Side-chain swaps in a nanobody designed against a bacterial N-acetyltransferase

A lone phenylalanine lies among the strand residues of the site considered here, a patch of a bacterial N-acetyltransferase where β-strands meet a helical surface rich in glutamate. The binder is a nanobody. All the structures and binding effects that follow are computed predictions, not measurements.

The target sequence is: MSEHVLKHNQKENKYEFHIDGHIAYITYDNQDGVLHLTHTIVPDALAGKGLAKKLTIAVMNEIELQGLKVQPQCSYIVAFMEKNPEYQHLQG

The starting nanobody is: QLQLVESGGGLVQAGGSMRLSCAASGTSSPAGMGWHRQAPGKQRELVAKIIQDVIFYDDSVKGRFTISRDNTKNTVYLQMNSLKVEDTAVYYCAAQVRGPRLREYWGQGTQVTVSS

Co-folded model of the target and the binder:
């Protein structure tokens, strides 16, 4: 079973999975505790593995535990929050 | 509700190894489990956690500590290698349960003391 280690790259405002030498990531801008989630990137080499969903879930749970809010700007995350109502309370 | 019981702490020499265990029991199935620690006079800080198949490590322990989970027993383990005196702390198990909000439950803690 492969493990996905989530790295929070605070210097570059990214949450990253490093898998097989490739990086899938979500970028954000932090505006006073509201994280504007701007891009969701899964390299072609990692495509078809459900990593965008896994990454989004991990990031949303981390944000909630930190007491922060989100503003979805990336189309993937906008659609994710529409389909997964348990995360909609995080929108700030 | 959820109850968490830590075990495995104690005294160890610097450079040594120790394994912590935490078992969850109760009516809830945790989405994730992990470890925090609190050294004297410091705030409690995340050490490692695992949610499904996603793992988080604090930078200070990466490469030295390994977290793993046995879903059949709702048990999380922390393998601590290459221990340093600064790893001395009370280690707390934490678990997260998804409801309308994500809730966090804590164990009572287990002391880890690393002597030089």

Numbering is sequential along each chain and follows no antibody scheme. In the starting model, the binder's second hypervariable loop, CDR2, pairs its backbone with the target strand at His4 and Leu6, while CDR3 lies against the helix bearing Asn61, Glu64 and Leu65. Each mutant is made from, and compared with, the best design so far, called the incumbent.

Asp53→Gly removes a CDR2 side chain that forms a salt bridge with target Lys54, at a position whose backbone hydrogen-bonds to that of target His4. The predicted effect on binding, judged against the starting design, is a large improvement, and the mutant becomes the incumbent. The salt bridge is gone, but the backbone bond remains, and binder Gln52 gains a hydrogen bond to target Asn61. Glycine permits backbone angles that strain other residues, so it may let the loop settle more comfortably against the strand.

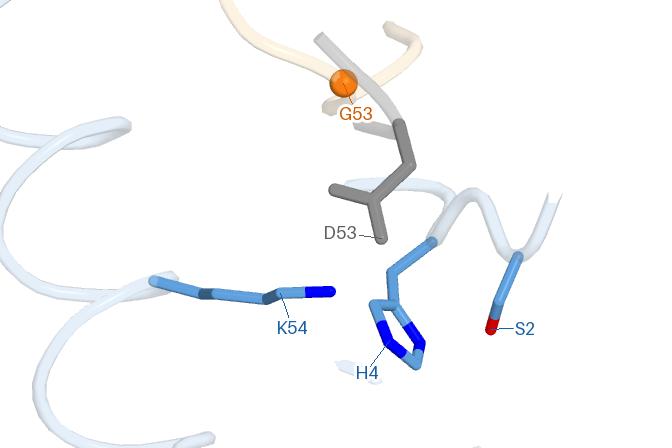
Asp53→Gly, with the old side chain in gray, the new residue in orange, and target Ser2, His4 and Lys54 in blue. Each close-up shows one of several predicted models, with close polar atoms joined by dashes; the text follows the consensus of the predictions, so the two can differ.

Glu104→Ala shortens a CDR3 residue that only grazes target Leu65. Within the binder, this swap greatly decreases predicted affinity. The mutant cannot be placed reliably on the target. So slight a contact does not explain the loss; perhaps the glutamate helps hold CDR3 in shape.

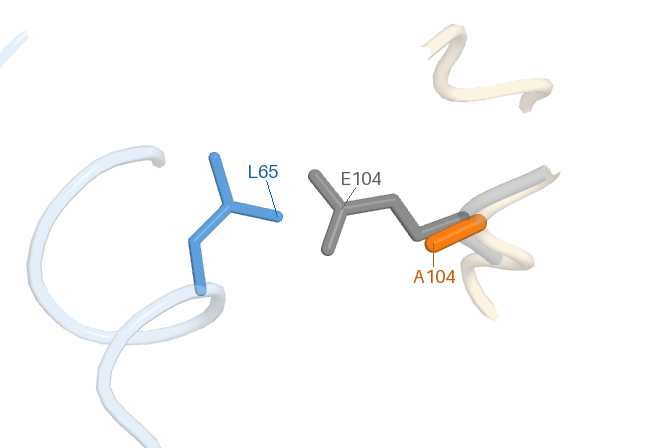
Glu104→Ala, laid onto the earlier design's pose, beside target Leu65.

Val54→Thr alters a CDR2 residue that nestles against target Phe17 and Ala58. For the modelled complex, this is a strongly affinity-reducing change, and no trustworthy binding arrangement emerges. Threonine has nearly the shape of valine but carries a hydroxyl in place of a methyl group. The likely cost is that of taking a polar group out of water and pressing it against a nonpolar surface.

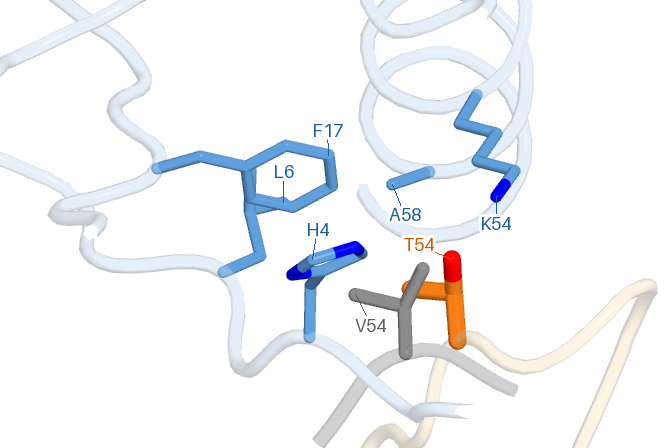
Val54→Thr among target His4, Leu6, Phe17, Lys54 and Ala58.

Lys49→Ser replaces the CDR2 lysine that forms a salt bridge with target Glu62. For binding to the target, the swap is predicted to be highly detrimental. Serine still hydrogen-bonds to Glu62. Elsewhere, binder Ile51 settles against target Asn61 and Leu65, and binder Val54 against target Leu6, while binder Tyr57 leaves target Val5. The added packing apparently cannot make up for the lost charge pair on this acidic helix.

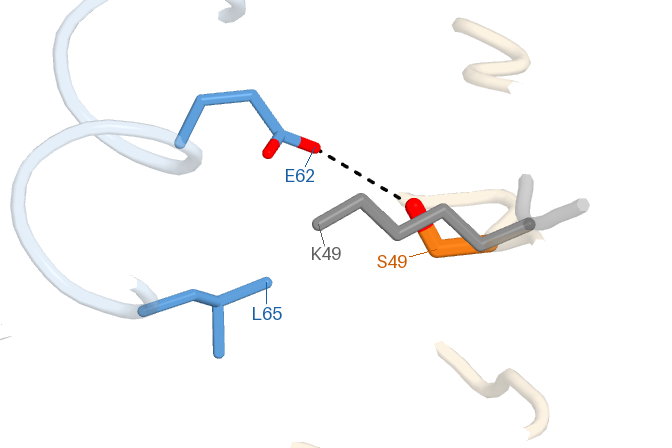
Lys49→Ser beside target Glu62 and Leu65.

Arg101→Asp reverses the charge of a CDR3 residue that rests on target His89. Per the model, binding moves sharply downward relative to the incumbent. The mutant's position on the target is uncertain, so its contacts cannot be read. Repulsion is a plausible cause, since target Glu64 and Glu86 belong to this part of the site.

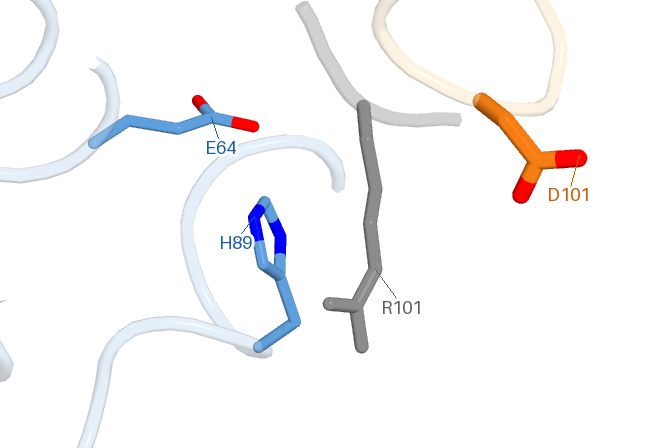
Arg101→Asp, laid onto the earlier design's pose, with target Glu64 and His89.

Ala31→Ile enlarges a CDR1 residue that has no consistent contact with the target. If this swap is made, binding is predicted to be better, and the mutant, which also carries Gly53, becomes the incumbent. The isoleucine just brushes target Asn61, and binder Val54 now reaches target Leu6. These small changes hardly account for the gain, though the larger side chain may fill space and support the neighboring loops.

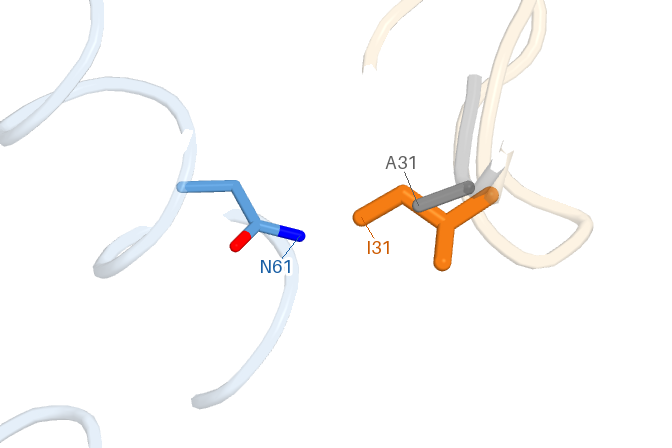
Ala31→Ile beside target Asn61.

Arg101→Lys keeps the positive charge of the CDR3 residue lying against target His89. Judged against the incumbent, the computed effect on binding is neutral, and arginine stays. Lysine leans on His89 too, which suggests that arginine's guanidinium group is dispensable here. The contact between binder Val54 and target Leu6 lapses at no evident cost.

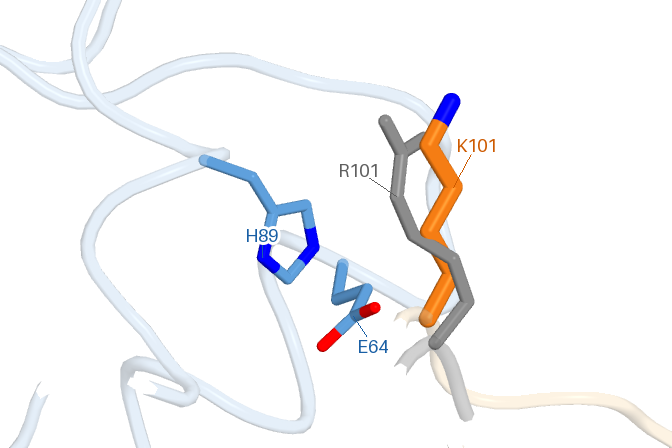
Arg101→Lys with target Glu64 and His89.

Gly53→Asp returns the original side chain to the CDR2 position whose backbone bonds to target His4. The change decreases the binder's predicted affinity, so glycine is retained. Aspartate keeps the backbone bond and restores the salt bridge with target Lys54, yet it again ranks below glycine. An exposed salt bridge often yields little net energy, and this one may not repay the constraint that aspartate places on the loop.

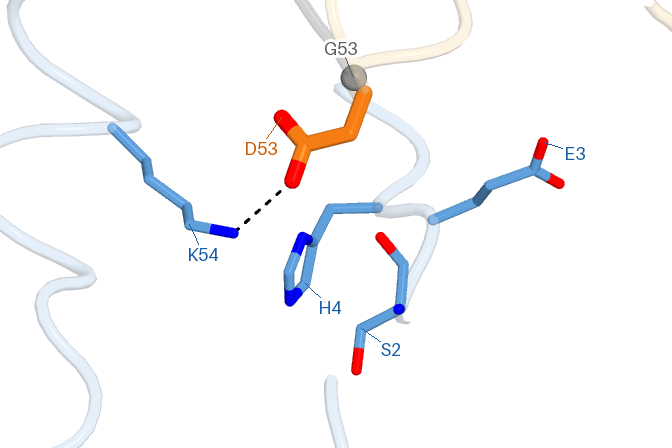
Gly53→Asp with target Ser2, Glu3, His4 and Lys54.

Ile51→Pro changes a CDR2 residue in light contact with target Asn61 and Leu65. The mutant is computed to be strongly affinity-reducing, and it finds no well-defined place on the target. Proline restricts the backbone and lacks an amide hydrogen, so it probably distorts the stretch of CDR2 that leads into the strand pairing.

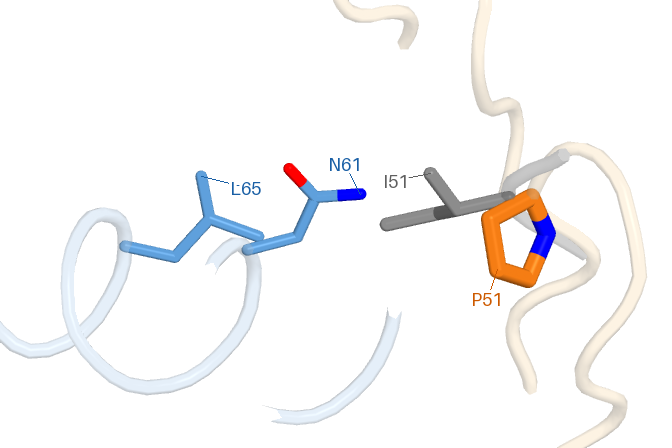
Ile51→Pro, laid onto the earlier design's pose, beside target Asn61 and Leu65.

Leu102→Ile moves the branch point of a CDR3 residue that lies across target Asn61, Glu64 and Leu65 and makes a backbone hydrogen bond to Glu64. For predicted binding, the swap is neutral, and leucine is kept. Isoleucine reproduces all these contacts, so this face of the helix seems to accept either aliphatic shape.

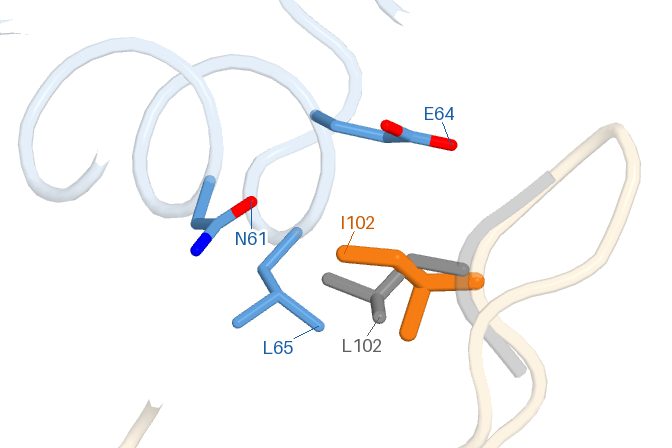
Leu102→Ile against target Asn61, Glu64 and Leu65.

Phe56→Met exchanges a CDR2 ring that presses on target Leu6 and Glu62 for a flexible, unbranched chain. Modelled binding moves upward, and Met56 joins Ile31 and Gly53 in a new incumbent. Methionine touches the same target residues, so the contacts alone do not explain the gain. It may fit the space between strand and helix more easily than a rigid ring does.

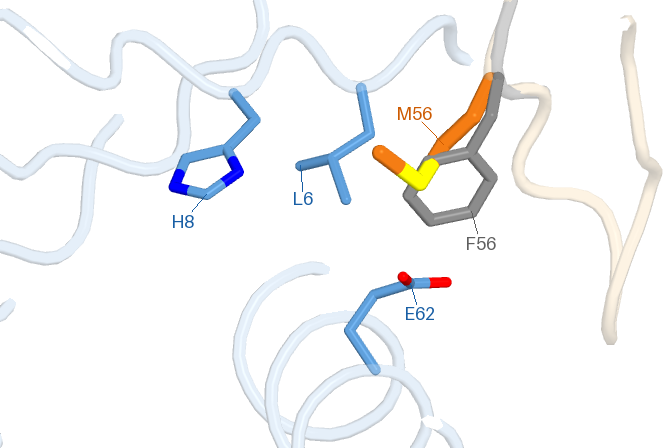
Phe56→Met with target Leu6, His8 and Glu62.

Glu104→Tyr puts a large aromatic group at the CDR3 position that skims target Leu65. With this swap, binding is expected to be much poorer, and the model yields no dependable complex. Since small alanine and bulky tyrosine both fare badly, the loss of the carboxylate is a likelier cause than size. It might steady the arginine-rich CDR3 from within, although the target contacts cannot show this.

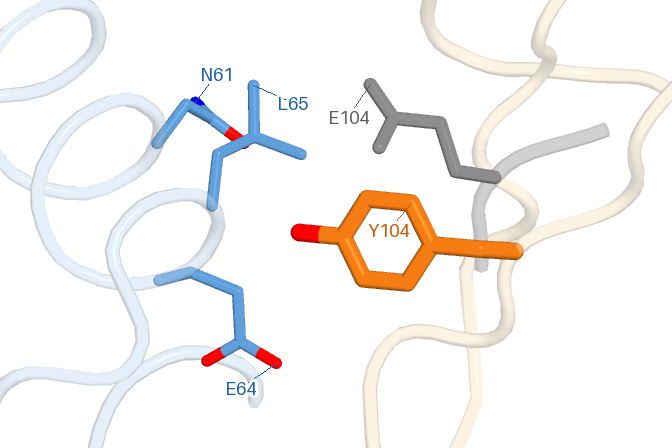
Glu104→Tyr with target Asn61, Glu64 and Leu65.

Gln52→Phe replaces the CDR2 amide that hydrogen-bonds to target Asn61. The predicted effect, judged against the incumbent, is a reduction in binding. The ring lies against target Ile57, and the hydrogen bond is lost. The new hydrophobic contact appears to be worth less than the polar one it displaces.

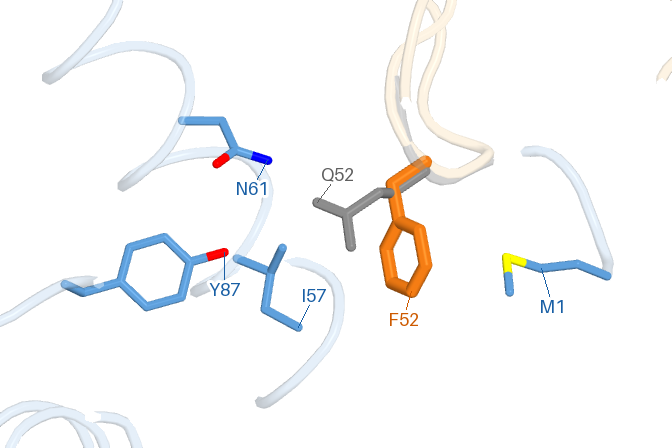
Gln52→Phe among target Met1, Ile57, Asn61 and Tyr87.

Arg101→His places a shorter, mostly uncharged side chain where CDR3 meets target His89. The change does not appreciably alter predicted affinity, and the incumbent stands. Histidine keeps the packing against His89 and adds a hydrogen bond to it. Taken with the lysine and aspartate mutants, this suggests that the position can do without a full positive charge but tolerates a negative one poorly.

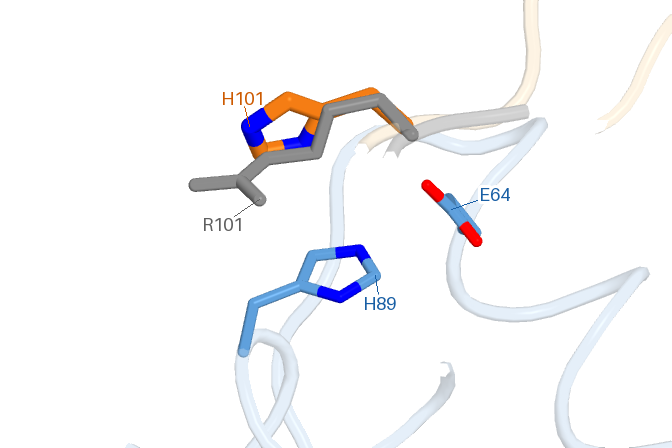
Arg101→His with target Glu64 and His89.

Leu102→Ile is now made in the incumbent that carries Met56, where the CDR3 leucine still covers target Asn61, Glu64 and Leu65. In the modelled complex it is an affinity-neutral change and is not carried forward. Both the packing and the backbone bond to Glu64 persist, implying that the swap in CDR2 has not changed what this position accepts.

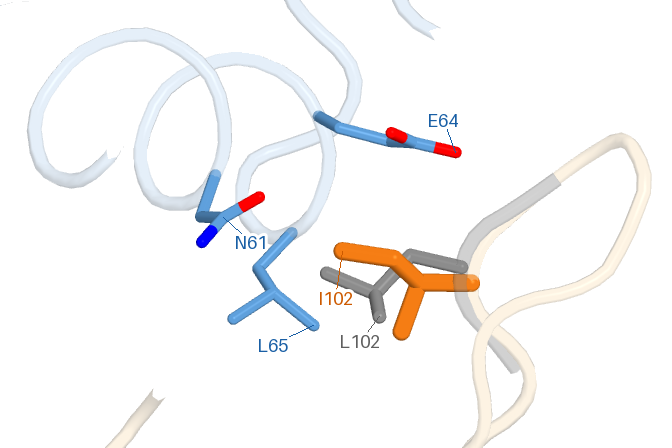
Leu102→Ile beside target Asn61, Glu64 and Leu65.

Pro100→Tyr replaces a CDR3 residue in glancing contact with target Glu86 and His89. For binding to the target, the swap is predicted to be neutral, and proline remains. Tyrosine rests more fully on His89, but binder Arg101 comes close to the like charge of target Lys69. The effects may cancel, or both may simply be small.

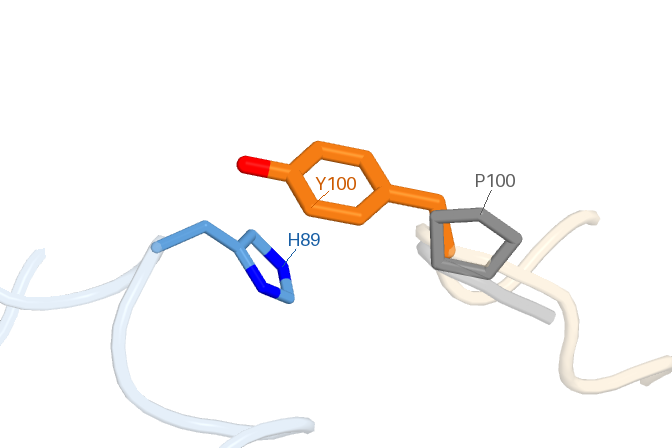
Pro100→Tyr beside target His89.

The best design overall carries Ala31→Ile, Asp53→Gly and Phe56→Met. It is predicted to bind far better than the starting nanobody, and its interface is modelled with confidence.

Its sequence is: QLQLVESGGGLVQAGGSMRLSCAASGTSSPIGMGWHRQAPGKQRELVAKIIQGVIMYDDSVKGRFTISRDNTKNTVYLQMNSLKVEDTAVYYCAAQVRGPRLREYWGQGTQVTVSS

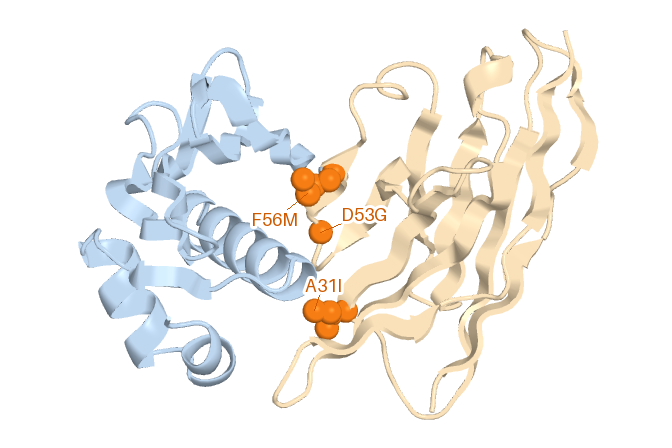
The whole final complex, with the target in pale blue, the binder in pale orange, and the side chains that differ from the start as orange spheres.

Along the target strand, the predictions favor a binder whose CDR2 backbone pairs with His4 and Leu6, as Gly53 and Ile55 do together. They prefer glycine to aspartate at binder position 53, nonpolar valine at 54 against target Phe17 and Ala58, and pliable methionine to phenylalanine at 56. In CDR1, they prefer isoleucine to alanine at 31.

Along the helix, they favor complementary charges and hydrogen bonds, with binder Lys49 facing target Glu62 and binder Gln52 facing target Asn61. Binder Arg98 also engages target Asn61 and Glu64, and binder Gln96 rests on target Leu65, though no mutant tests either. Leucine or isoleucine serves at binder position 102, arginine, lysine or histidine at 101, and proline or tyrosine at 100. The predictions argue against a hydroxyl at 54, a short neutral residue at 49, proline at 51, phenylalanine at 52, an acid at 101, and the loss of Glu104, however little that residue touches the target.